# Side-chain swaps in a minibinder for a class I SAM-dependent methyltransferase

A glutamate stands out on one face of this class I SAM-dependent methyltransferase, its carboxylate set beside a hydrophobic patch of methionine, isoleucine, leucine and proline. A 73-residue minibinder is modelled against these strands and loops, meeting them with its second and third helices.

Target sequence: MTLNTLQELYGNIDIYLFDQLLKGRYDDCRKVLDVGCGAGRNLFYFLRNGFDVYGIDPNAEAVKAVQDLSAALAPDNPAINFAVATAENLPFDDAAFDLAICSAVLHFAESPEHFDAMLRSVWRVIKPGGYLFARLASDIGIENLVMDIGEGRYLLPDGSERFLVNKPMLLRYTSELNGQLHEPIKTTNVQNLRCMTTWCVQKL

Starting binder: GEEEMREKLEELKELFEEVDEENPELKKLLRYAEFGLRLYAKADAEDEDEERIALYRDFFYDKVDEFLEVYNS

Here is the predicted structure of the unmutated complex.
Amino acid sequence: MTLNTLQELYGNIDIYLFDQLLKGRYDDCRKVLDVGCGAGRNLFYFLRNGFDVYGIDPNAEAVKAVQDLSAALAPDNPAINFAVATAENLPFDDAAFDLAICSAVLHFAESPEHFDAMLRSVWRVIKPGGYLFARLASDIGIENLVMDIGEGRYLLPDGSERFLVNKPMLLRYTSELNGQLHEPIKTTNVQNLRCMTTWCVQKL
Amino acid sequence: GEEEMREKLEELKELFEEVDEENPELKKLLRYAEFGLRLYAKADAEDEDEERIALYRDFFYDKVDEFLEVYNS
């Protein structure tokens, strides 16, 4: 018996997004946006299963690559659903999507104001009752190992510089945006070199 | 070790005071070197693995080298 590989079925999907798929969280979603979609590593499942799939990325080569992937996996999903854009200037109507995926994007914010603009732009396009799936760098679990370099950005022990969220900030945004956590806030600590936090919110 | 790194950091601080405390590039590199030393000292005191200790030591000396390149340019 020859088995299809998980990579053939799901691509290089974010494993924390895959966890939400396994839980059935997005089973009733139809229209999905991937913010910072790249070449579509998170989109195989959605394309293969007939979702209305959209994506944006500031890199035009990435947008071309994901358009090619979409044409191969879901010929009826229009190529114009993928566009060159930034997270803070999404070219979509209010409340257009059942799910917005924002994996490894928000920690590139240059300031608290830029982070706020990116987040509110993404939140705007989510329908009431729809979902945000976010994964981003945080100081959670390494608060004493990072150095504040200004504007919400930090030097991390791995030598990188990122905009970092903390738990109070995520809880404040969840409340202020009128959302509800549908998972506990979970953080992966990579040997105290960096932490990545999964933030799963339902828009009320 | 930590003693040698502290001596090097003090040498950088003295060089920085001779040039100008308002040189932002040298000030940044000094802060980064001090960060590396702080992480090294903490990791060494807590008996973390040698790979981690070496990472922080290497970061420290990289910033020392960068400081001296800027200082001497």

Every structure and outcome here reflects a computational prediction of the interface, and none comes from a lab measurement. Each candidate makes one swap in the template, meaning the best design so far, and is compared with it.

## Y32I

When introduced into the starting binder, Y32I is predicted to impair binding. Tyr32, on the binder's second helix, lies against the target's Met147, Ile149 and Leu155 and hydrogen-bonds to that glutamate, Glu161. Isoleucine is hydrophobic but has neither the reach nor the hydroxyl. The candidate cannot be placed reliably on the target, so I can't tell which loss matters more.

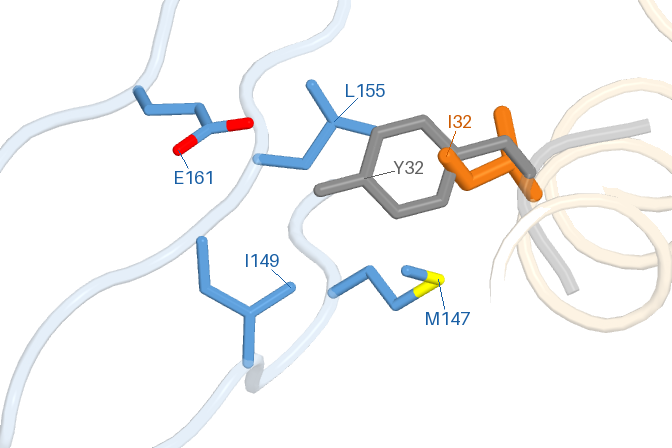
Y32I beside target Met147, Ile149, Leu155 and Glu161, with the old side chain gray, the new one orange and the target's residues blue. Only one of the repeated predictions is pictured each time, with dashes for its possible hydrogen bonds; the text goes by what most predictions agree on, which may be fewer bonds.

## F35Y

Here's my read on F35Y: probably a large gain in predicted affinity. Phe35, a turn further along the same helix, rests on target Leu145, Val146, Met147, Leu155 and Leu156. Tyrosine keeps the packing against Met147, Leu155 and Leu156 and adds hydrogen bonds to the backbone of Leu145 and Leu155.

The hydroxyl presumably satisfies main-chain polar groups that a bare ring cannot, which seems to outweigh some lost packing, including that of binder Leu39 on target Leu145. This candidate becomes the template.

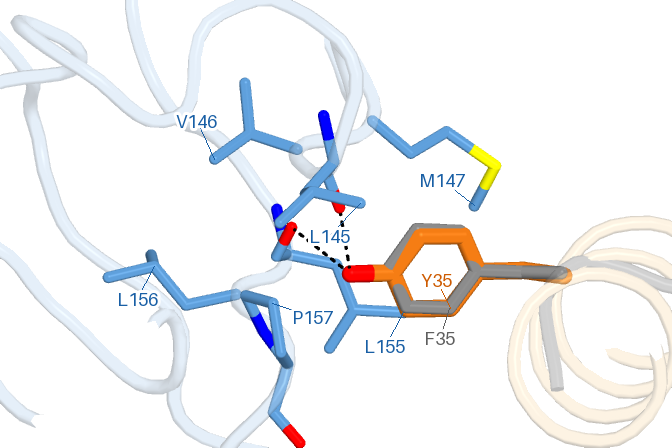
F35Y among target Leu145, Val146, Met147, Leu155, Leu156 and Pro157.

## R38F

So, R38F versus the template: the candidate is expected to bind far more weakly. Binder Arg38, also on the second helix, only grazes target Met147, yet with phenylalanine there the model finds no convincing bound arrangement. Trading a flexible charge for a rigid ring may crowd the interface edge, but the contacts don't explain so large a loss. Arg38 stays.

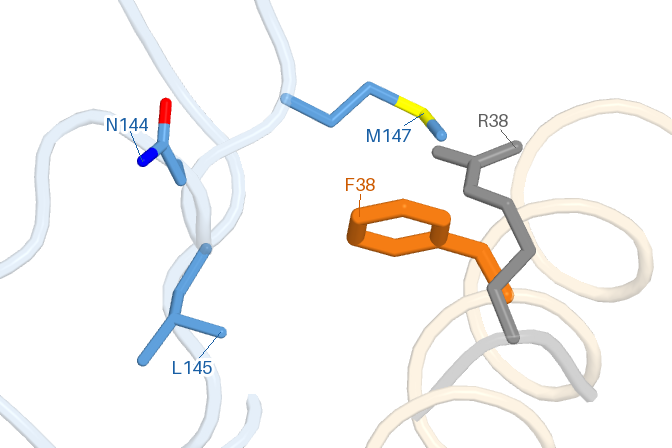
R38F with target Asn144, Leu145 and Met147.

## Y56L

The model suggests that Y56L leaves affinity much lower than before. Tyr56, on the binder's third helix, sits against target Pro157, whereas the leucine candidate has no dependable placement. Flat aromatic rings pair well with proline, and a branched aliphatic side chain is probably a poor substitute. The swap is dropped.

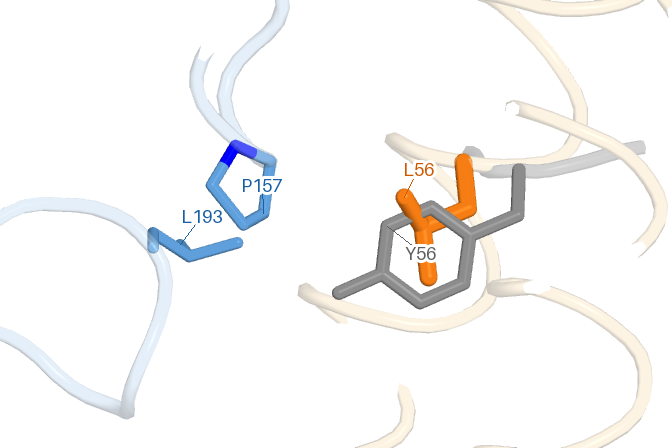
Y56L with target Pro157 and Leu193.

## R52I

Introduced into the template, R52I greatly improves predicted binding. Arg52, on the binder's third helix, hydrogen-bonds to the backbone of target Gln191 and leans on Leu193. Isoleucine gives up that bond and packs against both residues. My inference is that a compact hydrophobic group covers this spot at less cost than a long, charged one that must be ordered and partly desolvated. Ile52 joins Tyr35 in the template.

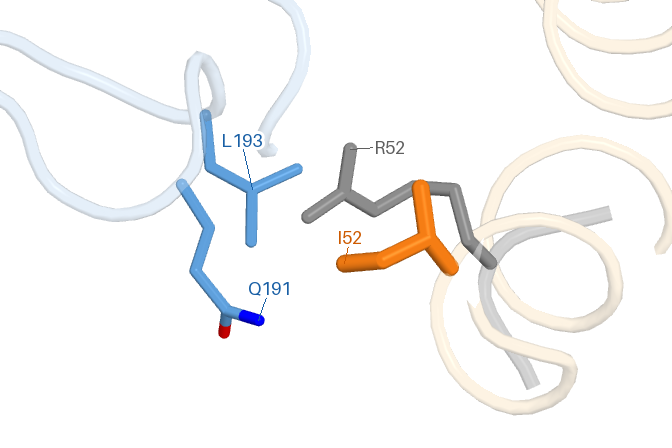
R52I with target Gln191 and Leu193.

## Y32R

My read on Y32R is a probable loss in computed affinity. The binder's new arginine forms a salt bridge with target Glu161 and still touches Leu155, but the tyrosine's packing on Met147 and Ile149 is gone. Pairing the charge apparently doesn't repay uncovering the hydrophobic patch, and the template keeps Tyr32.

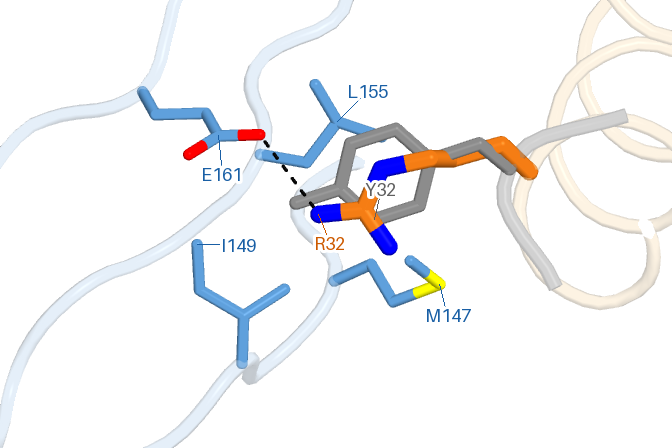
Y32R with target Met147, Ile149, Leu155 and Glu161.

## I52A

Set against the template, I52A is predicted to bind far more weakly. Binder Ile52 reaches target Gln191 and Leu193, while alanine's methyl group makes no lasting contact. This suggests that the gain from R52I takes more than removing the arginine: the position also needs enough bulk to meet the target. Ile52 is retained.

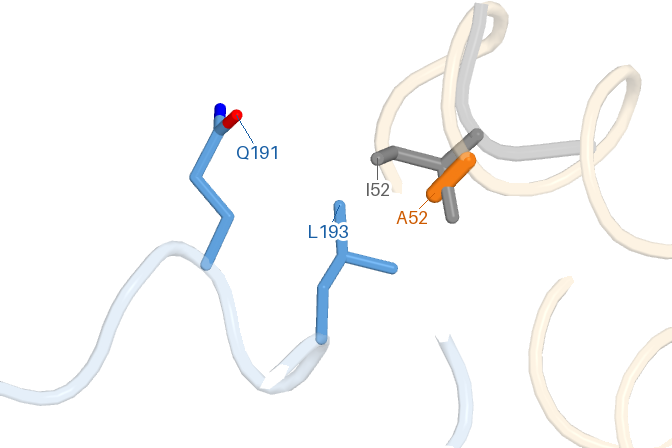
I52A with target Gln191 and Leu193.

## D58N

The model suggests that D58N leaves affinity about where it was. Binder Asp58 is on the third helix, but neither it nor the asparagine engages the target consistently. Its charge seems to matter little, and the template is unchanged.

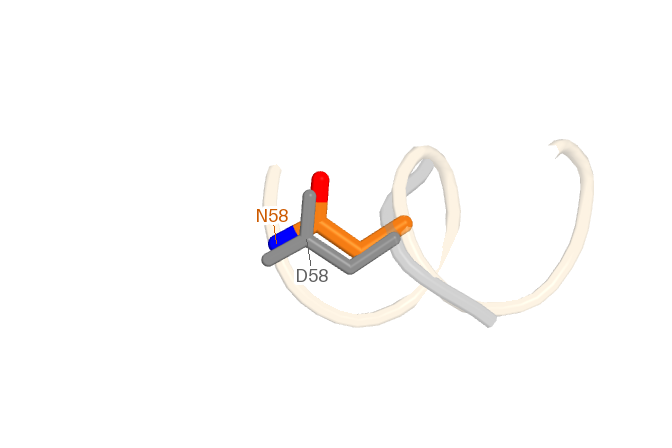
D58N, with no target residue close enough to be drawn.

## K42W

Placed in this binder, K42W impairs modelled binding. Lys42, on the binder's second helix, lies against target Leu145. Tryptophan keeps that contact and reaches target Asn192, and binder Tyr35 picks up packing on Leu145 too. These added contacts don't account for the decline, though a large indole may be awkward in a place where lysine can keep its tip in water. Lys42 stays.

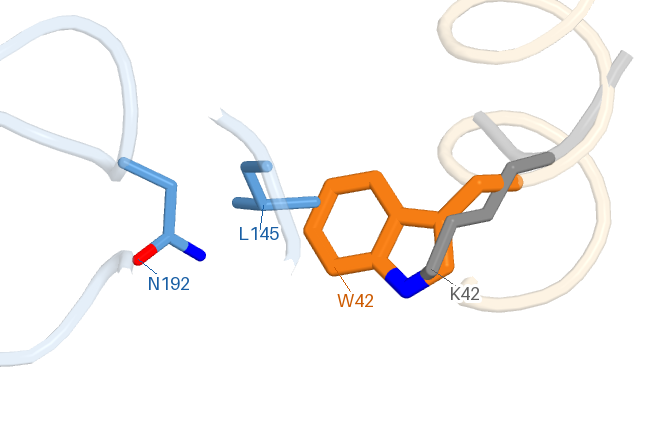
K42W with target Leu145 and Asn192.

## Y32F

Here's how I read Y32F: probably a large loss in predicted affinity. Phenylalanine preserves the ring's packing on target Met147, Ile149, Leu155 and Glu161, but cannot hydrogen-bond to Glu161. Since only the hydroxyl is removed, this is the cleanest evidence that the bond matters. A ring that shields a carboxylate from water without offering it a partner is likely costly, and the swap is not kept.

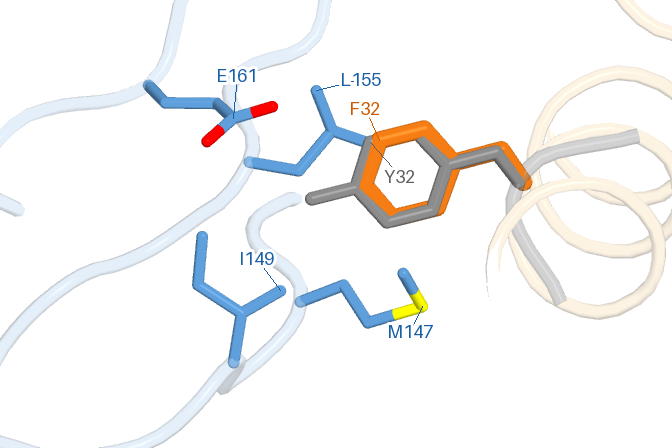
Y32F with target Met147, Ile149, Leu155 and Glu161.

## Y32E

So, Y32E versus the template: the computed binding is far weaker. No trustworthy complex emerges, which leaves only chemistry to reason from. Glutamate removes the ring from the hydrophobic patch and would bring a negative charge close to target Glu161. Tyr32 stays, as the only residue tried here that offers both an aromatic face and a hydrogen-bond donor.

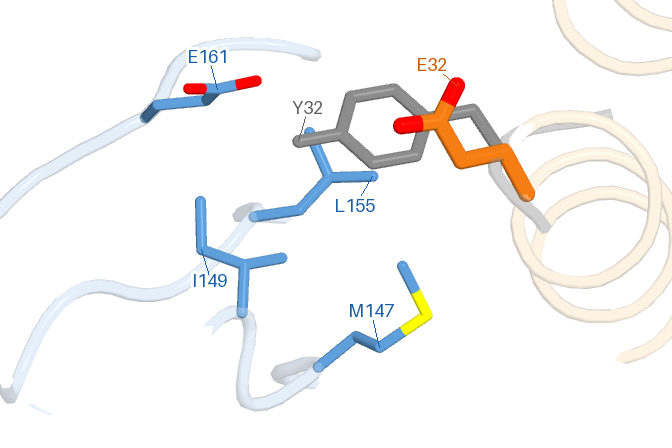
Y32E with target Met147, Ile149, Leu155 and Glu161.

## F59Q

According to the model, F59Q leaves affinity roughly unchanged. Phe59, on the binder's third helix, rests against target Leu155 and Gly159. Glutamine merely brushes Pro157, Asp158 and Gly159, and binder Ile52 loses touch with target Leu193. The ring therefore looks replaceable, perhaps because this edge of the site also accepts a polar group. With no advantage to the swap, the template keeps Phe59.

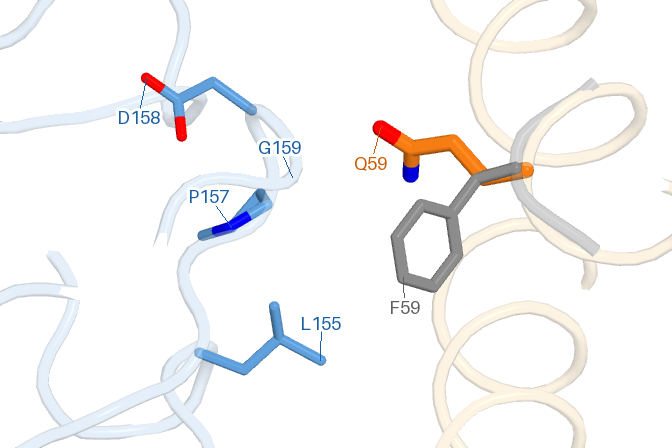
F59Q with target Leu155, Pro157, Asp158 and Gly159.

## Y56H

When introduced into the template, Y56H is predicted to improve binding. Binder Tyr56 by now touches target Leu193 as well as Pro157, and histidine keeps only the proline contact. Taken with Y56L, that fits a preference for a flat ring against Pro157, although the contacts don't show why the smaller, more polar ring does better. His56 is carried forward with Tyr35 and Ile52.

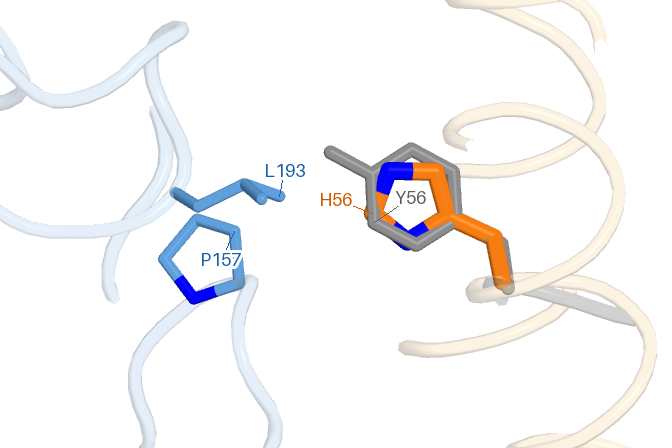
Y56H with target Pro157 and Leu193.

## R31I

My read on R31I: probably a loss in modelled affinity. Arg31, on the binder's second helix, lies along target Met147 and hydrogen-bonds to the backbone of Asp148. Isoleucine retains only the packing, and a new hydrogen bond from binder Asp49 to target Gln191 apparently fails to compensate. The same exchange helps at binder position 52, but here the arginine's backbone bond seems worth having, so Arg31 stays.

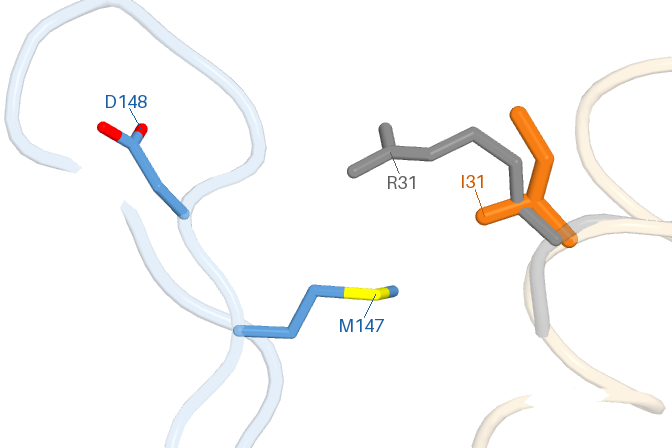
R31I with target Met147 and Asp148.

## E22D

Comparing E22D with the template, the two are expected to bind about equally. Binder Glu22 sits in a loop with no persistent target contact, and the same holds for aspartate. Shortening the side chain while keeping its charge gives the interface little to respond to, and the swap is not taken up.

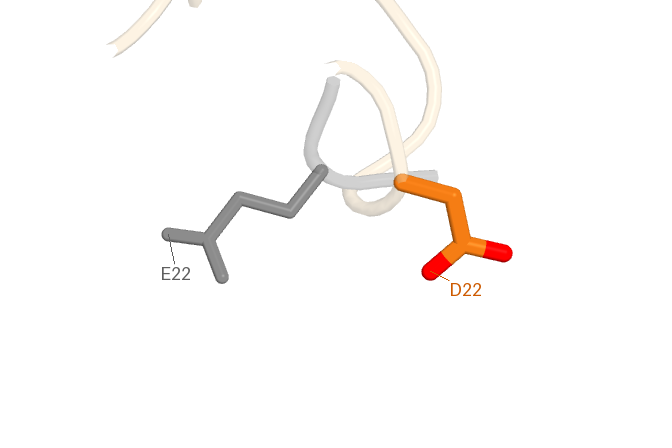
E22D, with no target residue near enough to appear.

## F59V

The model suggests that F59V leaves affinity far lower than before. Valine still meets target Gly159 but no longer reaches Leu155, and binder Arg31 loses its packing on target Met147.

Losing the ring or the Leu155 contact is unlikely to be the whole reason, because glutamine gives up both at no evident cost, albeit in an earlier template. Valine's short, beta-branched side chain may suit this stretch of helix poorly or shift how the binder sits. Phe59 stays.

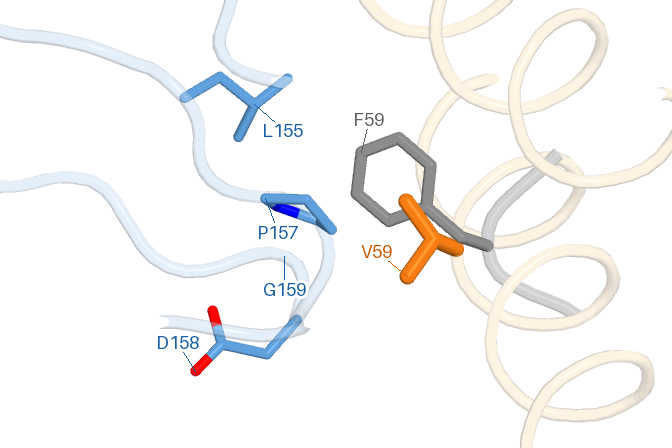
F59V with target Leu155, Pro157, Asp158 and Gly159.

## F35Y, R52I and Y56H together

The best design overall carries F35Y, R52I and Y56H. It is predicted to bind far better than the starting binder, and its interface is modelled with confidence.

Final binder: GEEEMREKLEELKELFEEVDEENPELKKLLRYAEYGLRLYAKADAEDEDEEIIALHRDFFYDKVDEFLEVYNS

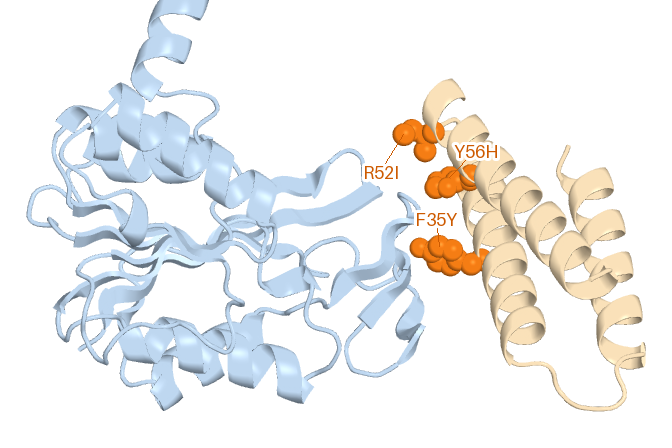
The whole final complex, with the target pale blue, the binder pale orange and the side chains changed by F35Y, R52I and Y56H as orange spheres.

## What this target wants from a binder

On the binder's second helix, the predictions favor side chains that combine packing with a hydrogen bond. Tyr32 covers target Met147, Ile149 and Leu155 while bonding to Glu161. Binder Tyr35 lies on the same hydrophobic surface and bonds to the backbone of target Leu145 and Leu155, and binder Arg31 pairs its contact on target Met147 with a bond to the Asp148 backbone.

On the third helix, they favor a compact hydrophobic residue such as isoleucine at position 52, against target Gln191, and an aromatic ring at 56, against target Pro157, with histidine the best of those tried. Binder position 59 accepts phenylalanine or glutamine, and conservative swaps at 22 and 58 make little difference.

The predictions argue against removing either the ring or the hydroxyl at binder position 32, or putting an acid there. They also disfavor isoleucine at 31, alanine at 52, leucine at 56 and valine at 59, along with the bulky aromatics tried in place of the binder's Arg38 and Lys42.